Client: The site on this bacterial TnsA endonuclease N-terminal domain-containing protein mixes oily side chains with charges of both signs. How does a 92-residue minibinder cover the first without stranding the second?

The target sequence is: MVYQRTTEQKRHDLANARAYEDYVAVQVGVPVHTRFDARDDLDIWHPGWMLEIKEKNQPLTERWHLLDGVEERNLFVLDELTVRKALSWYPGVFLLLRDNAHDHHLPEDQRQPRLFLAPIWEIVGVKRERVDRGGKGKWILDLTDFTRLADEANVPEFAHHALTEQKWKQSHCLGGSVEQV

The starting binder is: SRRRRRRREYLENLLDFVQEYAEENGGRFSKDDPFFQRLEELLKKEIDGDVDDMDIVLRLLAYLLAADDDDDEEEIEERFQRPLEFRSPRFS

This is the structural model for those sequences.
């Protein structure tokens, strides 16, 4: 049976995604409630860089276990359209990947998200398995290829460092990390 | 050698993306497109050569991707179903 979301479910899902986007905007110090009516803009616009947010809210079913040697909790599915959109704004684009699924078996009050951050130039060069689902390309990625963040508030420091001091050298290392002071 | 292997894997993954995009973009650009040929040439030189200038490669790729508008219809439909509140920074 094909599951379809009702209009009410779609509206609820959008409101939840919008709330997290607004939270991140506050954490990185930009105005909330930014909208585009006619264009597909990125989620967060900061002076000097942009941020796209993607969330994994459910464990992946077995059909997505296509990246050899990677446990399901570390798999992340990313739309190729997201990658193309983000890359068209190179160099100042980062993806914040929020994993709400690795501890899905726990009670909600015991869950802790994992946060991963990558510049777009890292995303396009990491190992992936590409599949076509419903006429759109999907990339299956390994979250352990990206920098683990403790807090959304750490995004600006990472972005600034990557863009001004070591962005391209870190891309060639394929395990870009924020250098610590 | 480990750094050279990682660099090669990165460049090959990027070349795969570029080639897949050209094949699936339905003639938006093709193997005959001068910009695609230039991009592919640069990537192959980076794989084989000593020059390490990925910024040029990625900026050329970004230019090619910015001309792609094959997802406009879905975004227009979504816009109709959302309340208008503020303009994005891109238009303000």
């Amino acid at each position: 049976m094909v599951y379809q979301r009702t209009t009410e479910q779609k509206r609820h899902d959008l409101a939840n995604a919008r709330a997290y986007e607004d939270y991140v905007a506050v954490q990185v110090g930009v105005p909330v409630h930014t909208r585009f009516d006619a264009r597909d803009d990125l989620d967060i616009w900061h002076p000097g860089w942009m941020l796209e947010i993607k969330e994994k809210n459910q464990p992946l079913t077995e059909r997505w276990h296509l990246l050899d040697g990677v446990e399901e909790r570390n798999l992340f599915v990313l739309d190729e359209l997201t990658v193309r959109k983000a890359l068209s704004w190179y160099p100042g684009v980062f993806l914040l990947l929020r994993d709400n699924a690795h501890d899905h078996h726990l009670p909600e009050d015991q869950r802790q998200p994992r946060l991963f951050l990558a510049p777009i130039w890292e995303i396009v060069g990491v190992k992936r398995e590409r599949v076509d689902r419903g006429g759109k390309g999907k990339w299956i990625l390994d979250l352990t290829d990206f920098t683990r963040l403790a807090d959304e508030a750490n995004v600006p420091e990472f972005a600034h460092h990557a863009l001004t001091e070591q962005k391209w050298k870190q891309s060639h290392c394929l395990g870009g990390s924020v250098e610590q002071v | 050698s480990r750094r050279r292997r990682r660099r090669r894997e990165y460049l090959e993954n990027l070349l795969d993306f570029v080639q897949e995009y050209a094949e699936e973009n339905g003639g938006r650009f093709s193997k005959d497109d001068p910009f695609f040929q230039r991009l592919e040439e640069l990537l192959k030189k980076e794989i084989d050569g000593d020059v390490d200038d990925m910024d040029i490669v990625l900026r050329l790729l970004a230019y090619l991707l910015a001309a792609d508008d094959d997802d406009d219809e879905e975004e227009i439909e979504e816009r109709f179903q959302r309340p208008l509140e503020f303009r994005s920074p891109r238009f303000s």

Consultant: Burying nonpolar surface usually pays, while burying a charge without a partner costs, so each mutation depends on its surroundings. All structures and binding effects here are computed predictions, not measurements.

Client: Does F17Y+E24N+L58Q leave the target bound more firmly than the starting design does?

Consultant: No, far less firmly, the predictions say. Binder Phe17 starts against target Arg84, Leu87 and Trp139, Glu24 pairs with target Arg130, and Leu58 rests on target Tyr90. The variant has no reliable pose. It makes two nonpolar contacts more polar and removes a salt bridge's charge, any of which could hurt.

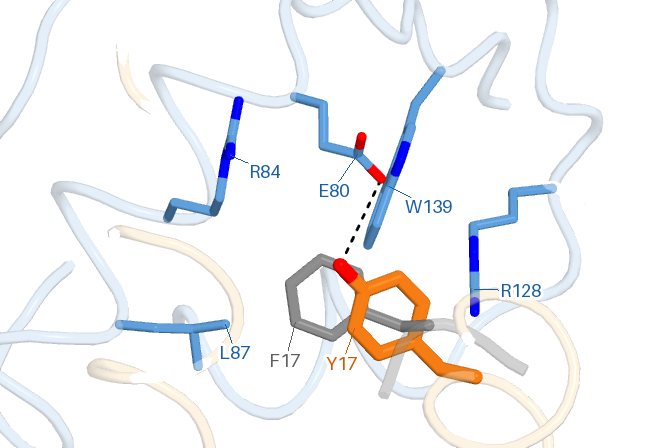
F17Y near target Arg84, Leu87 and Trp139, with the old side chain gray, the new one orange and target residues blue. Each close-up shows one of several predicted models, with close polar atoms joined by dashes; the description keeps to bonds found in a majority of the models.

Client: Will the target be bound less tightly after N13A+E20Q+D68Y?

Consultant: Yes, much less tightly in the prediction, with no dependable pose. Binder Asn13 hydrogen-bonds to the backbone of target Gly125, which an alanine side chain cannot do. Neutral replacements for Glu20 and Asp68 also forfeit salt bridges, the first to target Arg128 and Arg130, the second to target Arg84.

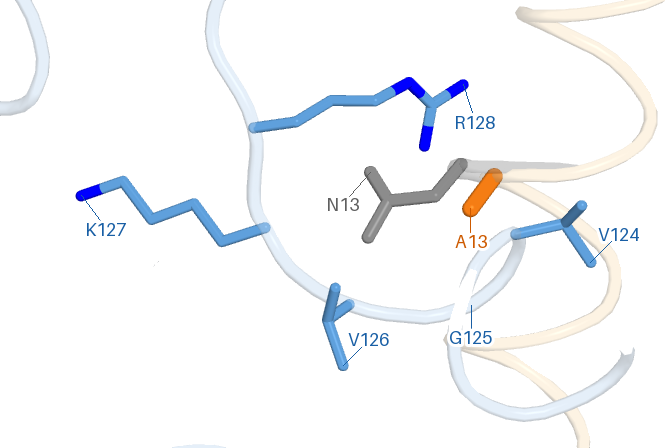
N13A beside target Gly125, Val126 and Arg128.

Client: Is binding preserved in the R6Y+L61F+F91L variant?

Consultant: No, predicted binding falls sharply, and its placement is uncertain. Binder Arg6 only grazes the target and Phe91 has no lasting contact, but Leu61 sits against target Leu87. A rigid ring might crowd that spot, though the trial doesn't isolate it.

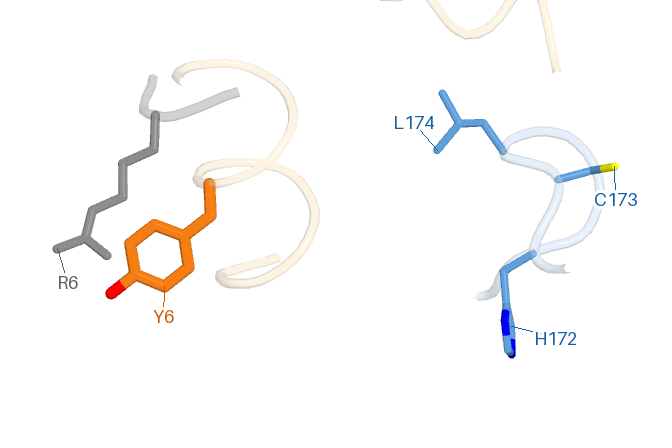
R6Y near target His172, Cys173 and Leu174.

Client: I'm curious whether L58Y+L65R+F86W gives a firmer hold.

Consultant: No, a far weaker one is predicted, without a convincing pose. Binder Leu58 meets target Tyr90, Leu65 lies on target Arg84, Leu87 and Ser88, and Phe86 makes no steady contact. Arginine at 65 would bring a positive charge beside the target's own arginine, a plausible liability.

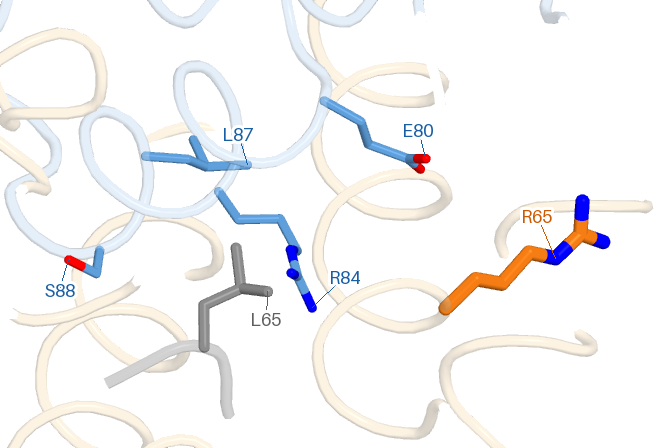
L65R near target Arg84, Leu87 and Ser88, with the variant overlaid on the earlier pose.

Client: Does Y10E+D55M+D70W loosen binding?

Consultant: Yes, greatly, and the model finds no settled pose. Binder Tyr10 covers target Trp121, Gly125 and Leu174 and hydrogen-bonds to the Trp121 backbone; glutamate would swap that ring for a charge. Methionine and tryptophan also cannot keep Asp55's salt bridge to target Lys167 or Asp70's to target Arg84.

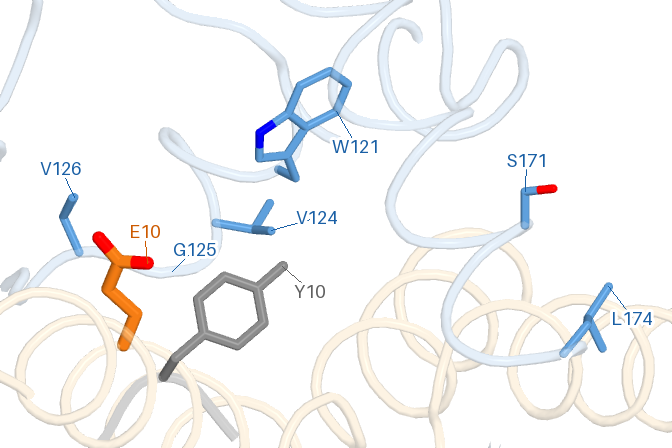
Y10E near target Trp121, Gly125 and Leu174.

Client: Does binding survive R6Q+E9L+L14E?

Consultant: It is predicted to be greatly reduced, with no trustworthy pose. Binder Arg6 and Glu9 merely brush the target, whereas Leu14 packs against target Val124. I suspect the cost of putting a carboxylate against that hydrocarbon side chain.

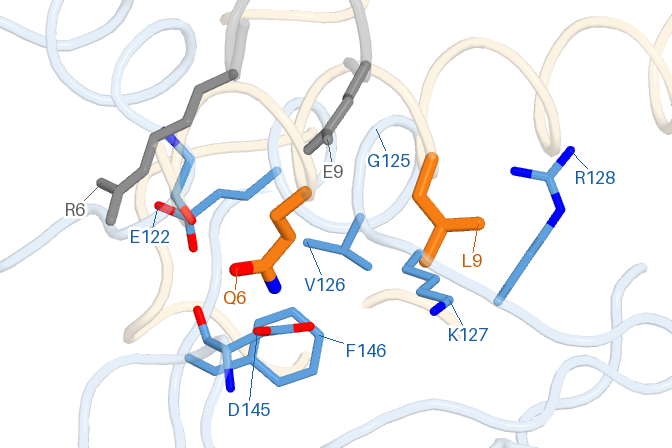
R6Q and E9L near target Gly125 and Leu174, with the variant overlaid on the earlier pose.

Client: Would E75H+E85R hold the target more firmly?

Consultant: No, far less firmly in the model, which cannot place it confidently. Binder Glu75 lies against target Asp40, so removing its charge might seem helpful, and Glu85 has no stable contact. The contacts don't explain this loss.

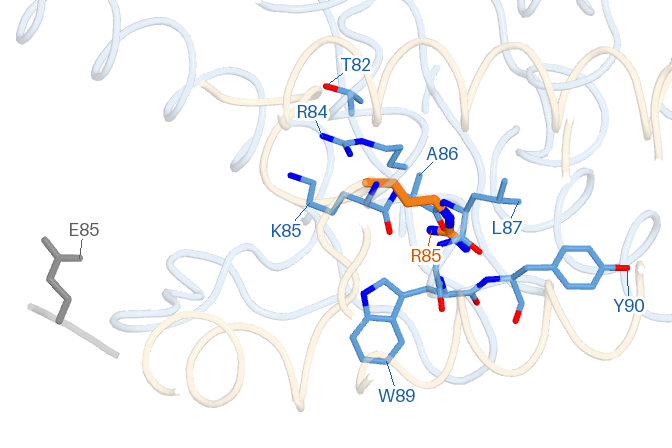
E85R with target Arg84, Lys85 and Ser88, the variant overlaid on the earlier pose.

Client: Will the target be bound less tightly after E24D+M54L+D55N?

Consultant: No, more tightly, by prediction, and this becomes the working design. Binder Asp24 keeps the salt bridge to target Arg130. In a shifted pose, Leu54 meets target Gln170, where methionine met Trp168. Asn55 gives up the salt bridge to target Lys167 but hydrogen-bonds to both target Tyr90 and Gln166. A neutral amide may suit this polar edge, though the three mutations share the credit.

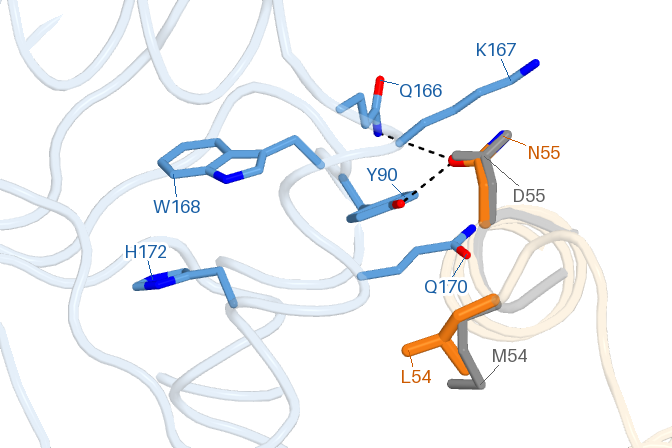
D55N and M54L near target Tyr90, Gln166, Lys167 and Gln170.

Client: Is binding preserved with F17Y+N55G+D70L?

Consultant: No, the computed drop is large. Binder Tyr17 keeps target Leu87 and Trp139 but trades Arg84 for Glu80 as the pose shifts. Gly55 loses both of asparagine's hydrogen bonds, and position 70 has no steady contact before or after. New salt bridges from binder Asp68 and Asp69 to target Arg84 apparently don't compensate.

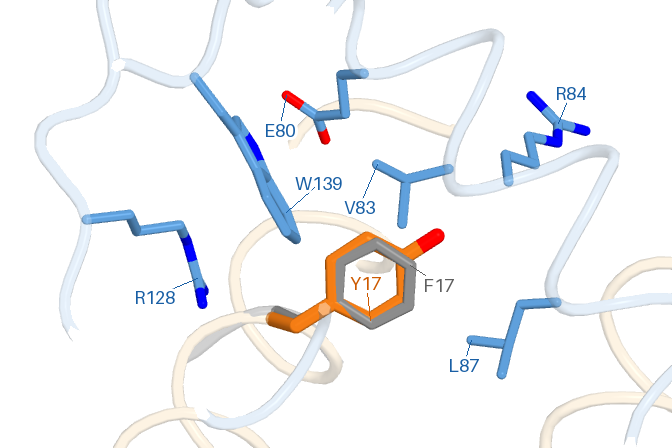
F17Y among target Glu80, Arg84, Leu87 and Trp139.

Client: I'd like your view on whether D16E+D24E+R90K binds more firmly than the working design.

Consultant: No, less firmly, as modelled. Binder position 16 still just skims target Arg128, and 90 remains out of steady contact. Glu24 adds a salt bridge to target Arg84, keeps Arg130 and stays near the like-charged Glu80. The pose shifts, but these contacts offer no clear cause; an extra salt bridge is no guarantee.

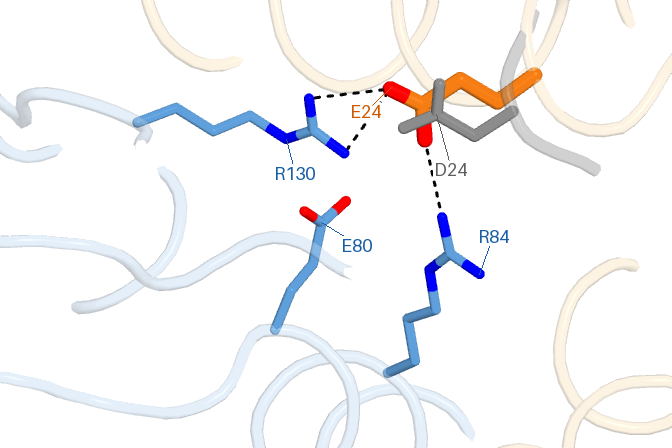
D24E near target Glu80, Arg84 and Arg130.

Client: Does E20D+L65A+R90Y+S92H weaken the hold?

Consultant: No, it is expected to tighten it, and all four are carried forward. Binder Asp20 retains target Arg130, loses Arg128 and moves clear of Glu80, as does Asp24. Ala65 keeps only target Ser88, while positions 90 and 92 make no firm contact. The shifted pose brings binder Arg3 onto target Gly175 and Asn13 onto target Val126. Reduced repulsion and a smaller residue at 65 may help the fit.

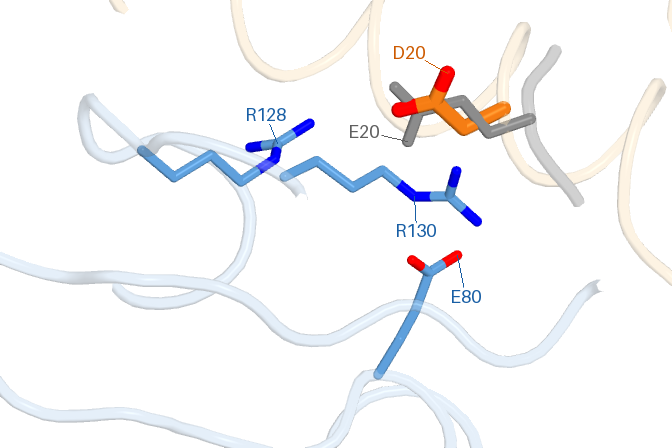
E20D near target Glu80, Arg128 and Arg130.

Client: Is binding maintained after L43I+Y63A?

Consultant: Maintained and improved, the predictions indicate, making this the working design. Neither binder position touches the target steadily, before or after, so the effect is presumably indirect. Binder Phe17 gains target Val83 and regains Arg84 as the pose adjusts. The improvement comes despite Asp20 approaching target Glu80 again and Arg3 and Tyr10 losing some packing.

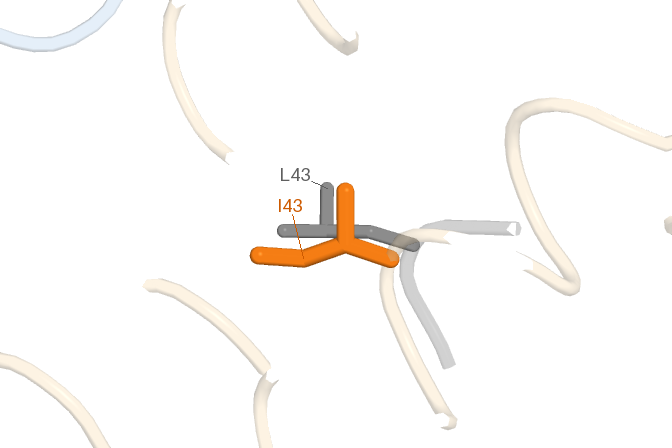
L43I, with no target residue near enough to draw.

Client: Does F17D+L58Y+D69T leave the target more firmly bound?

Consultant: No, far less firmly is the prediction, with no credible pose. Binder Phe17 now touches target Val83, Arg84, Leu87 and Trp139, and aspartate would put a small charged group into that mostly oily patch. Tyrosine also adds bulk where Leu58 meets target Tyr90. Asp69 only glances off target Asp40.

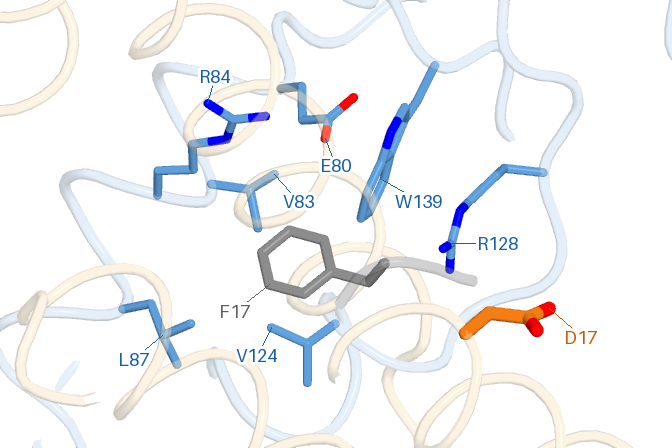
F17D near target Val83, Leu87 and Trp139, with the variant overlaid on the earlier pose.

Client: Will F17Y+L61Q+F86Y+H92F make binding less tight?

Consultant: Yes, much less, and the predicted pose is unreliable. Binder Phe17 and Leu61 both contact target Leu87, so adding a hydroxyl and an amide may spoil the same nonpolar patch twice. Positions 86 and 92 have no regular contact to lose.

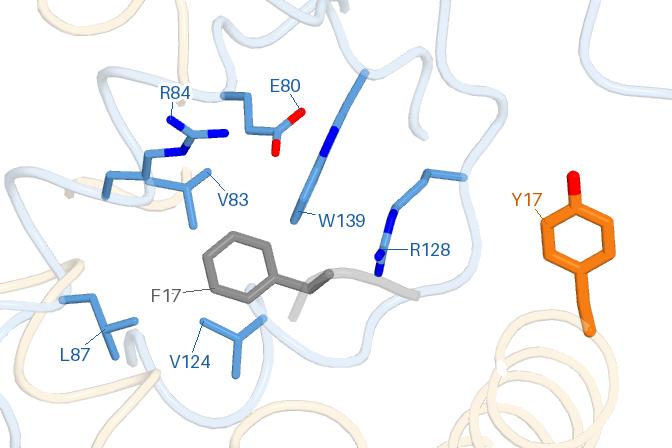
F17Y near target Val83, Leu87 and Trp139, with the variant overlaid on the earlier pose.

Client: Is binding preserved in L14V+D16N+E85N+Y90V?

Consultant: No, it is heavily reduced in the model, and the binder sits differently. Binder Val14 still reaches target Val124, Asn16 still grazes target Arg128, and 85 stays out of steady contact. Val90 loses tyrosine's faint touch on target Glu55 and Asn57. The shorter side chain at 14 might disturb the seating, but the contacts leave this largely unexplained.

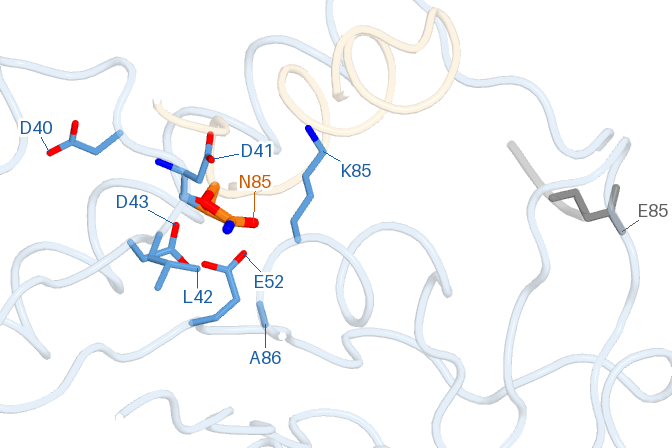
E85N with target Asp40, Asp41 and Lys85, the old binder overlaid on the new pose.

Client: Might Y10F+F17I+A62Y+H92Y bind more firmly?

Consultant: No, far less firmly, by prediction, and in a different pose. Binder Phe10 lacks the hydroxyl, and the hydrogen bond to the target Trp121 backbone disappears. Ile17 touches target Val124 and Trp139 but loses Val83, Arg84 and Leu87. Tyr62 keeps target Ser88 and adds a hydrogen bond to target Asp40, while 92 remains uninvolved. The new contacts seem a poor exchange.

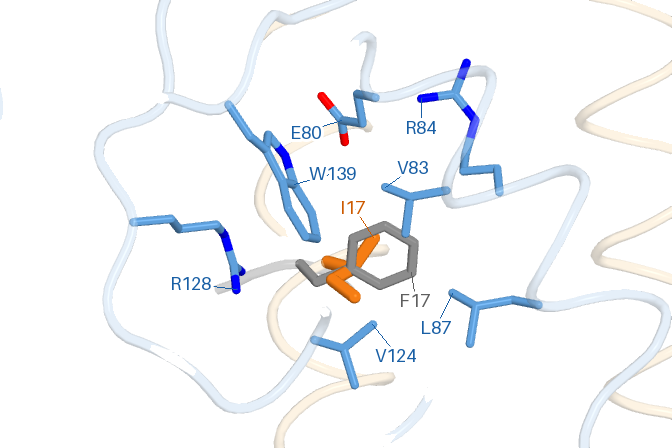
F17I among target Val83, Leu87, Val124 and Trp139.

Client: Will the target be held less tightly after E46L+E85N+R87P?

Consultant: No, more tightly in the predictions, so this is the new working design. None of these binder positions contacts the target consistently, before or after, although a shift brings binder Asp70 onto target Leu81. Proline might stiffen its loop, but that is conjecture. E85N also appears in the previous trial but one, which lost heavily, so a combination says little about any one member.

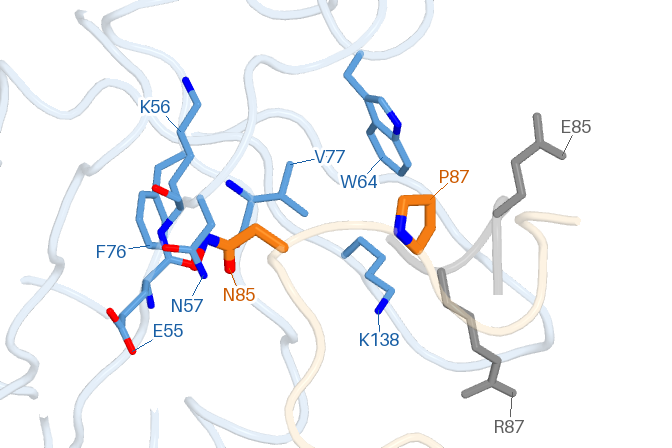
E85N and R87P with target Glu55, Lys56 and Asn57, the old binder overlaid on the new pose.

Client: Is binding preserved with V57P+D69E?

Consultant: Yes, essentially preserved in the model, and the working design stays as it is. Neither binder position has a lasting target contact in either form. Proline often disrupts a helix, yet here the pose shifts and binder Ala62 leaves target Ser88 with little net effect.

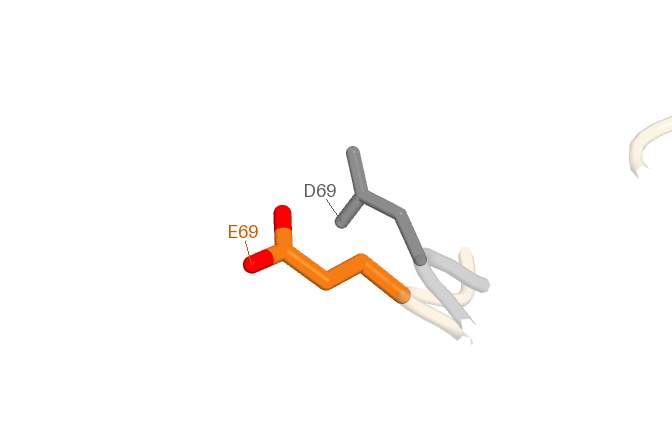
D69E, with no target residue near enough to draw.

Client: Which design comes out best overall?

Consultant: The one combining E24D+M54L+D55N, E20D+L65A+R90Y+S92H, L43I+Y63A and E46L+E85N+R87P. It is predicted to bind far better than the start, with a confidently modelled interface.

Its sequence is: SRRRRRRREYLENLLDFVQDYAEDNGGRFSKDDPFFQRLEELIKKLIDGDVDDLNIVLRLLAALAAADDDDDEEEIEERFQRPLNFPSPYFH

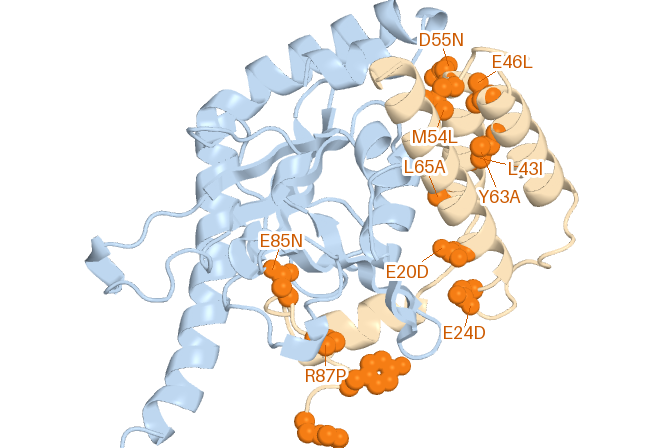
The whole final complex, with the target pale blue, the binder pale orange and side chains that differ from the start as orange spheres.

Client: So what does this target want from a binder?

Consultant: The predictions favor a nonpolar center. Binder Phe17 covers target Val83, Arg84, Leu87, Val124 and Trp139, supported by leucines at 14, 58 and 61 against target Val124, Tyr90 and Leu87 respectively. Small alanines at binder 62 and 65 fit against target Ser88.

Around that center, they favor specific polar partners. Binder Tyr10 and Asn13 hydrogen-bond to the target backbone at Trp121 and Gly125, and Asn55 to target Tyr90. Binder aspartates at 20 and 24 pair with target Arg130, and Asp70 with target Lys136. Changes away from the interface can also help, perhaps by adjusting how the binder sits.

They disfavor combinations that put charge or polarity into the center, add bulk at binder 58, 61, 62 or 65, or remove those hydrogen bonds. Every variant replacing Phe17 fares far worse, even with tyrosine or isoleucine. Since no mutation is tried alone, these are inferences from combinations, but keeping that ring and its oily neighbors is the course the predictions most consistently support.